A site built from helices offers a binder mostly side chains to hold, since its backbone is largely occupied with its own hydrogen bonds. On the target here, a crAss001_48 related protein from Pantoea, those side chains mixed hydrophobic, charged and small polar groups. A nanobody had to cover the greasy ones without leaving the others buried and unpartnered. All structures and binding outcomes described here were computed, and none was measured.

Target: MPNKEIPAHIQRMHEESNELNDKIVKLETFILRNPFFKGLDENKQRLMRQQHDAMQTYSTILSERISLESLA

Starting nanobody: QVQLQESGGGLVQAGGSLRLSCAASGYISSILRMGWYRQAPGKEREFVAAINNNGNTVYADSVKGRFTISRDNAKNTVYLQMNSLKPEDTAVYYCAAVARTPGLSEYWGQGTQVTVSS

Backbone model:
């Protein structure tokens, strides 16, 4: 079957997902391995872990939305 | 609680290709992301590529367009296809996994040597 051109809004969703996942990897690397993270107070550490969780949820939802839009 | 085993390293001429594999075992249901890092002699370990459970990928700029990460969910294995290899790609390649625990945990394989000769 010939390839279908990807609609512009779906292309933008892929770009958003790529940018988000790049930021997730950078944040988790900071949390896991940057010595400055362990020097932060416990509230800042907790908030950064919560931010990572929120970004992971966002990434999962965005992936599902891309799949749904690609069915149309 | 997660064990990682790399394979597929070796010696290759510049311009050549290799495929690395990393099999995960243990408490694999906690894994959020798997990926590859590399360390050349005298240098810090650097990020290469990662893939999450949804198939989203992230690449270091130095490998974009040449390396491809993929995942076989049935085998709990990630692959790194390395094409257009350069002597600068010579390093020990480590598989890594990030897991959800109370917080985050990181697990590493023992590493596999990749040597690219000119």

Numbering runs sequentially along each chain, without an antibody scheme. Mutations were all in the binder, and each trial was compared with the parent, the best design up to then.

## Trial 1

N56T/S105N greatly reduced predicted binding. In the binder's CDR2 loop, N56 had hydrogen-bonded to target S17, S59 and S63, whereas threonine only rested against target N21. Binder position 105 grazed the target either way, so the lost amide was the likelier cause.

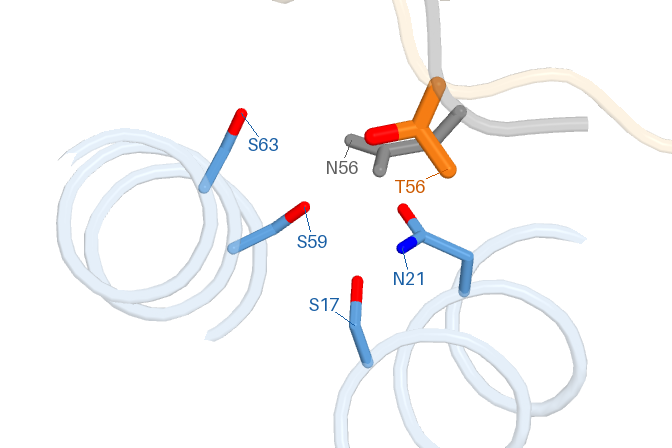
N56T near target S17, N21, S59 and S63, with the old side chain gray, the new one orange and target residues blue. These views use one predicted model apiece and draw its polar contacts as dashes; the text counts only contacts that most of the models share.

## Trial 2

N52L/V58S scored far below the parent. Leucine traded a hydrogen bond with target N21 for contact with target I24. Binder V58 had lain across target N21, D22 and V25, but serine offered only a hydrogen bond to D22. Either CDR2 swap could have been costly.

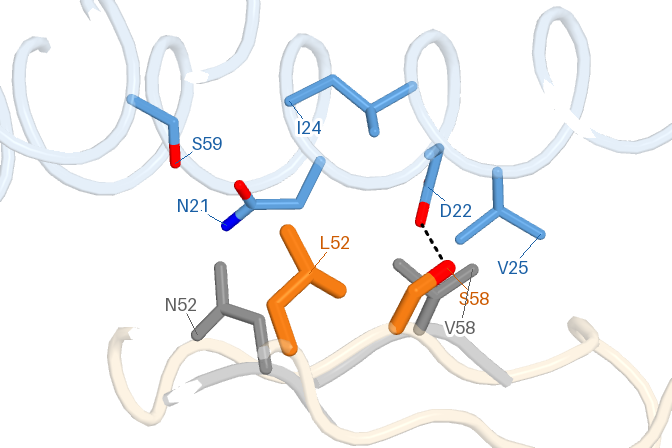
N52L and V58S with target N21, D22, I24, V25 and S59.

## Trial 3

L104I/S105V, in CDR3, ranked worse. Like leucine, isoleucine met target E28, I31, L32 and H52, and binder position 105 remained marginal. The contacts did not explain the decline.

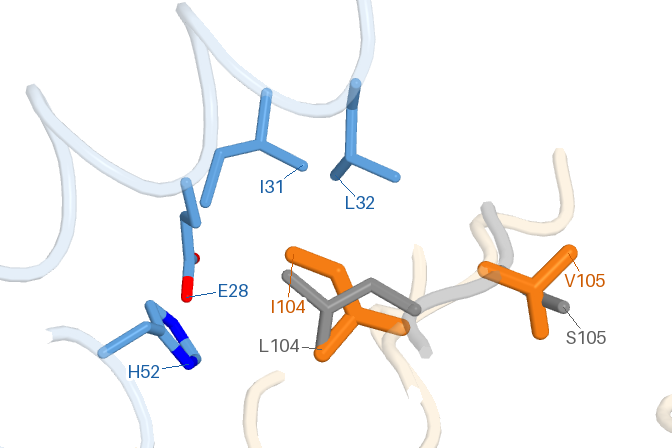
L104I and S105V with target E28, I31, L32 and H52.

## Trial 4

N54D/E106D improved predicted binding and became the parent. Binder D54 kept the hydrogen bond to target T60 but left target S63. The shorter acid at binder 106, in CDR3, stayed against target L32 while losing its salt bridge to target R33. These losses gave no obvious reason for a gain.

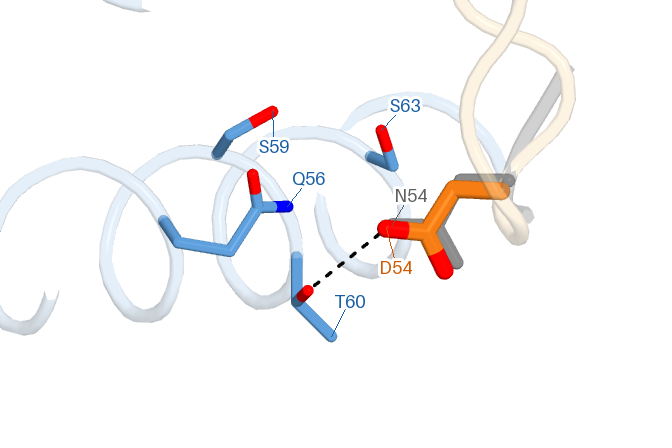
N54D with target Q56, S59, T60 and S63.

## Trial 5

N53F/D54G was predicted to destabilize the complex. Neither residue at binder position 53 engaged the target steadily. Glycine, lacking a side chain, gave up the hydrogen bond to target T60, and binder N56 lost its bond to target S59. Both losses plausibly loosened CDR2.

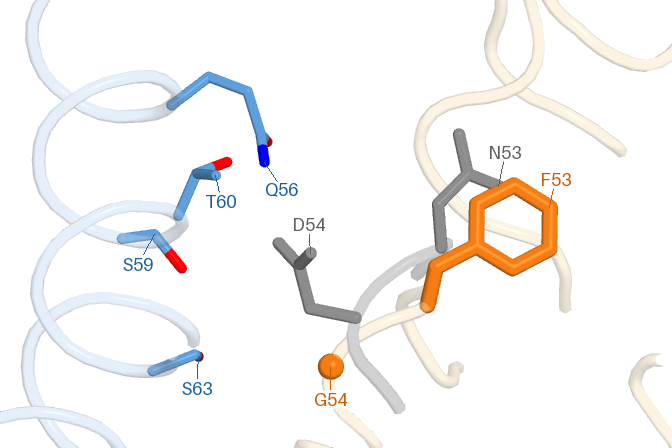
N53F and D54G with target Q56, S59, T60 and S63.

## Trial 6

L32D/V58L ranked far worse. Binder position 32, in CDR1, lost a faint contact with target H52. Leucine at 58 retained target D22 and V25 but not N21, while binder D54 and N56 lost their bonds to target T60 and S59. The larger side chain may have displaced the loop.

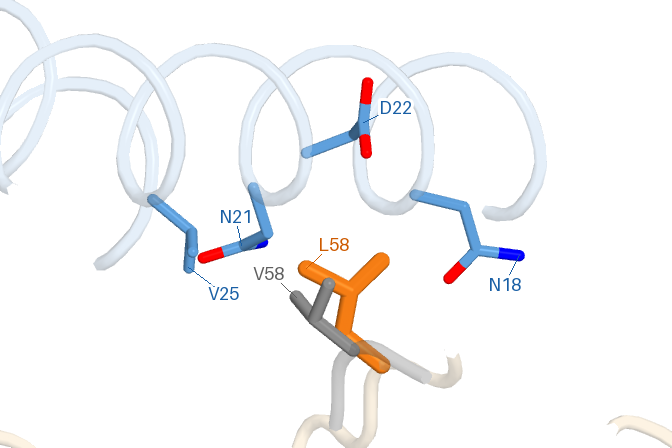
V58L with target N18, N21, D22 and V25.

## Trial 7

With D54T/V58L, predicted binding fell steeply. Threonine hydrogen-bonded to target S63 instead of T60. Binder L58 reached only target V25, which framework F47 no longer touched. Again, extra bulk at 58 seemed to fit less snugly.

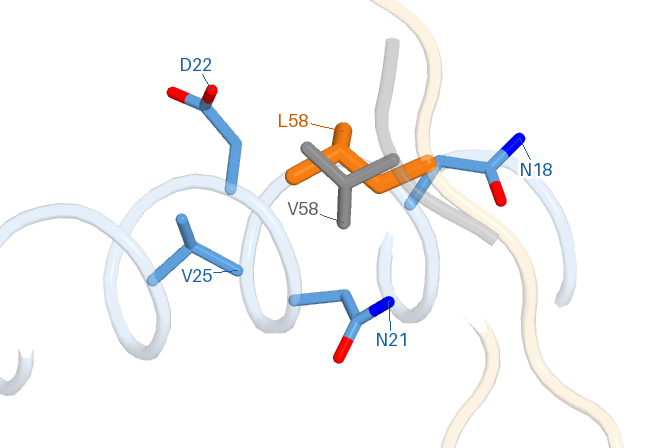
V58L with target N18, N21, D22 and V25.

## Trial 8

I28T/D54N left predicted binding essentially unchanged, and the parent stayed. Binder position 28 had no lasting target contact in either form. Asparagine preserved the bond to target T60, suggesting that binder position 54 did not need a charge.

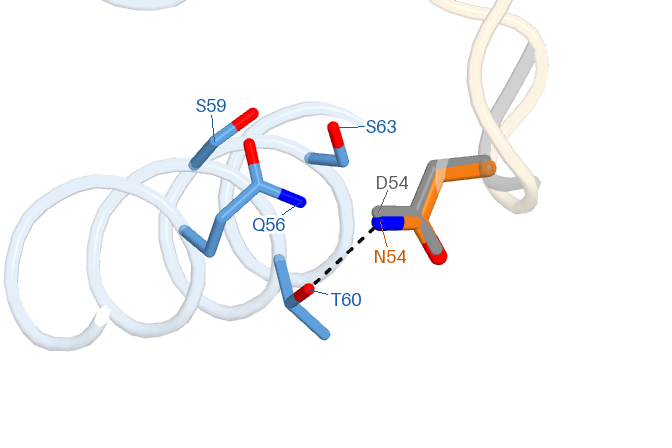
D54N with target Q56, S59, T60 and S63.

## Trial 9

L32T/S105E scored above the parent and replaced it. Both binder positions went from glancing contact to none that persisted. Elsewhere, binder Y37 settled against target T29 and binder R100 hydrogen-bonded to the backbone of target D53, while binder L104 left target I31, L32 and H52. Any benefit was probably indirect.

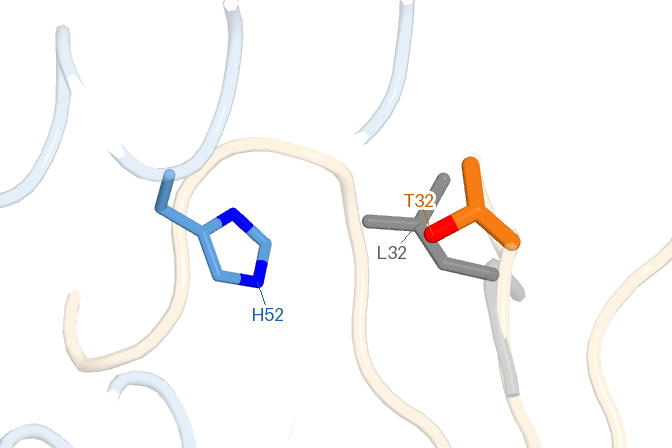
L32T with target H52.

## Trial 10

A99L/R100N/L104F was predicted to destabilize the complex severely. In CDR3, R100 had formed a salt bridge with target D53 and reached target Q56 and T57. The short, neutral asparagine held none of these, and binder L99 found no steady partner. Binder F104 spread over target E28, I31, L32, R49 and H52, but the broader contact apparently could not compensate.

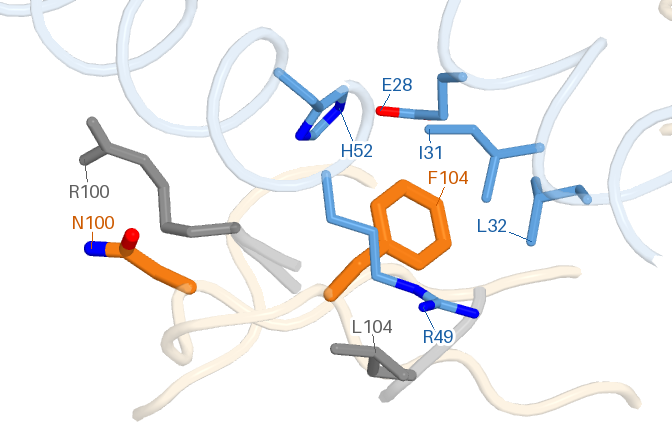
R100N and L104F with target E28, I31, L32, R49 and H52, the old binder overlaid on the new pose.

## Trial 11

R33Y/A99P scored far below the parent, and no reliable bound arrangement emerged. Binder R33, in CDR1, had lain along target V25, paired with target E28 and hydrogen-bonded to target Q56. Tyrosine cannot supply that positive charge, though proline at binder 99 might also have distorted CDR3.

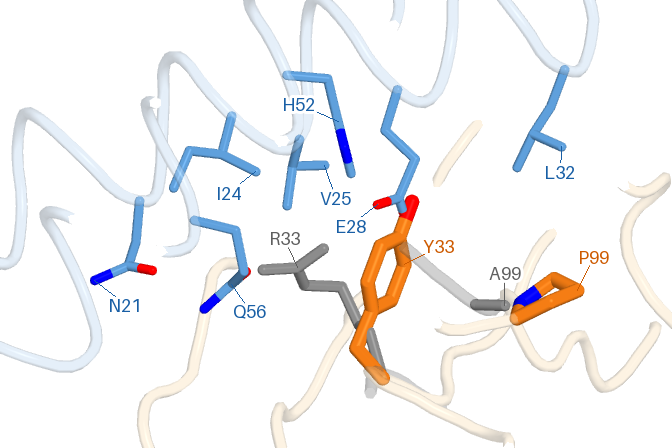
R33Y and A99P overlaid on the earlier pose, with target V25, E28, H52 and Q56.

## Trial 12

D54Y/V58L/D106N sharply reduced predicted binding. Tyrosine leaned on target T60 and S63 without the hydrogen bond, binder L58 touched only target V25, and binder N106 remained against target L32. The pose shifted and binder R33 lost its bond to target Q56, consistent with crowding at CDR2.

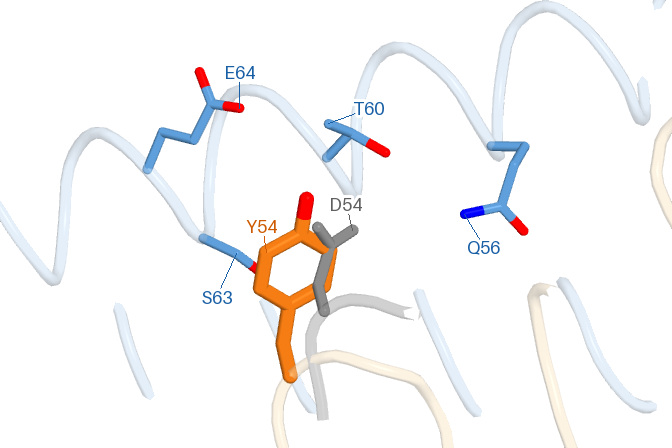
D54Y with target Q56, T60, S63 and E64.

## Trial 13

P102R/E105R ranked about level with the parent, which was retained. Binder P102 had touched target I31, L32 and H52 and made a backbone hydrogen bond to target R49; arginine kept none of this. Binder L104 moved back onto target L32 and H52, perhaps compensating. Binder R105 only brushed target L32.

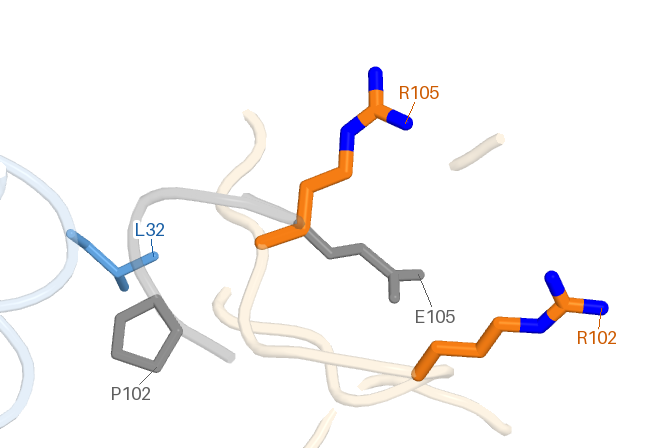
P102R and E105R with target L32, the old binder overlaid on the new pose.

## Trial 14

R33K/N52Q/D54N ranked far worse, with no trustworthy pose. D54N had been tolerated before, which pointed toward the other mutations. Lysine keeps the charge but lacks the flat, branched group with which binder R33 had linked target E28 and Q56. Glutamine might also have been too long where binder N52 had skimmed target N21, Q56 and S59.

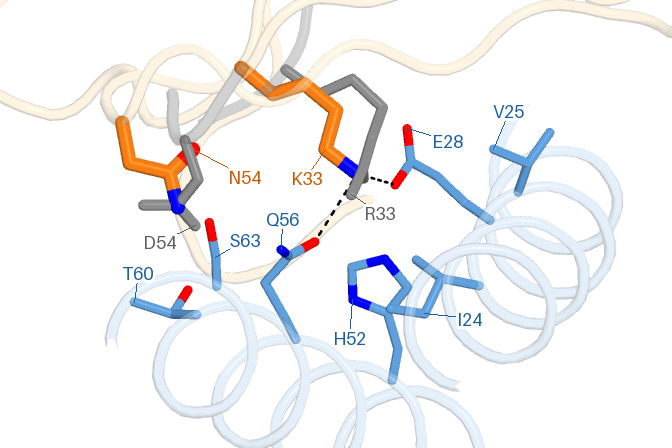
R33K and D54N with target V25, E28, Q56, T60 and S63.

## Trial 15

T32L/N52D/P102R was predicted to stabilize the complex and was carried forward. Binder D52 gained a hydrogen bond to target Q56, and the restored binder L32 just reached target H52. Arginine again surrendered the proline's contacts, as binder L104 returned to target I31 and L32. The new hydrogen bond was a plausible contributor, but was never tested alone.

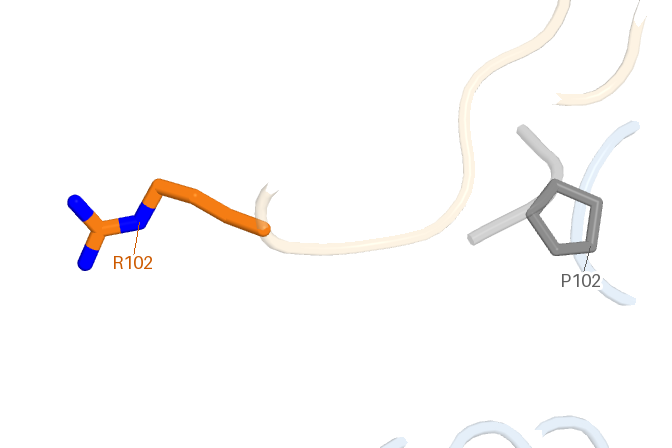
P102R, with the old binder overlaid on the new pose and no target residue near enough to draw.

## Trial 16

For R33Y/R100K, predicted binding was greatly reduced and the pose was unresolved. In the parent, binder R33 had paired with target E28, and binder R100 with target D53 while also bonding to target H52. Replacing both arginines probably undermined these anchors.

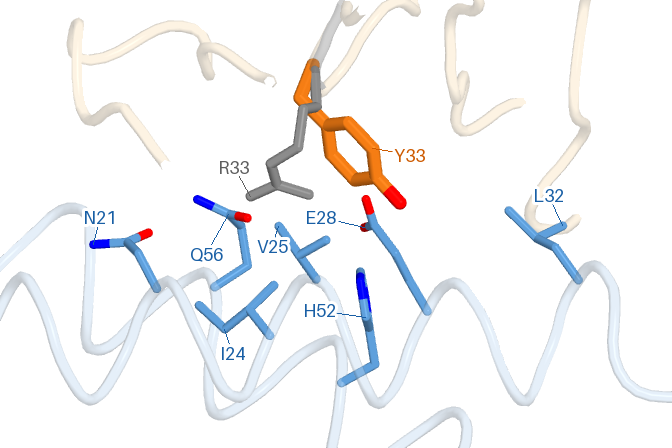
R33Y overlaid on the earlier pose, with target V25, E28, H52 and Q56.

## Trial 17

D54N/E105S scored about the same as the parent, which stood. Asparagine reproduced the contacts with target T60 and S63, and serine, like glutamate, scarcely met target L32. Neither acid appeared necessary.

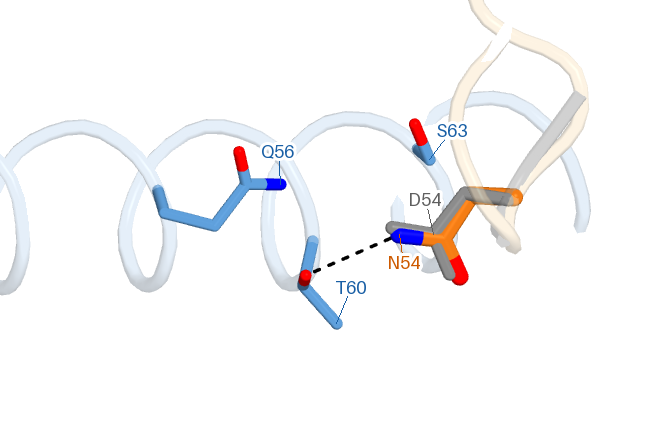
D54N with target Q56, T60 and S63.

## What the target wants

The best design came from trial 15 and carried N52D/N54D/P102R/S105E/E106D. It ranked far better than the start, with a confidently modelled interface in which binder D106 formed a salt bridge to target R33.

Final nanobody: QVQLQESGGGLVQAGGSLRLSCAASGYISSILRMGWYRQAPGKEREFVAAIDNDGNTVYADSVKGRFTISRDNAKNTVYLQMNSLKPEDTAVYYCAAVARTRGLEDYWGQGTQVTVSS

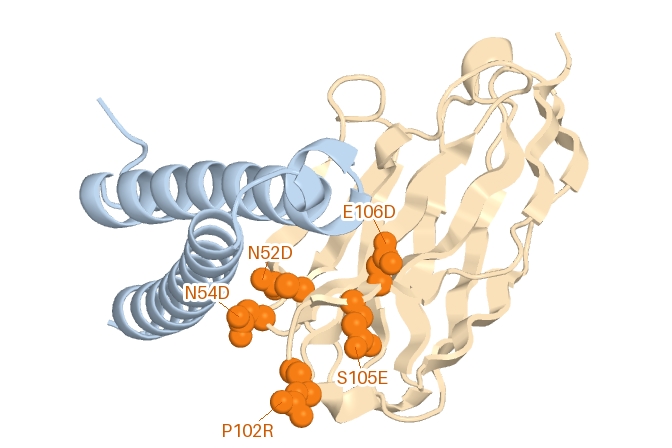
The final complex, with the target pale blue, the binder pale orange and side chains changed from the start as orange spheres.

Because mutations always came in groups, the preferences at single positions are inferences. The predictions favor arginines at binder 33 and 100, facing target E28 and D53. In CDR2 they favor compact hydrogen-bonding side chains: aspartate at 52 for target Q56, aspartate or asparagine at 54 for target T60, and asparagine at 56 for target S59 and S63.

The favored hydrophobic contacts placed binder V58 and F47 on target V25, and binder V98 and L104 on target L32. Binder Y37, D106 and W108 surrounded target R33, although those framework residues, like F47 and V98, were never varied. Binder 102 accepted proline or arginine, and 105 tolerated either charge.

The predictions argue against replacing binder R33 or R100, even with lysine, putting leucine or serine at 58, or giving up the hydrogen bonds at 54 and 56 for a different shape or more bulk.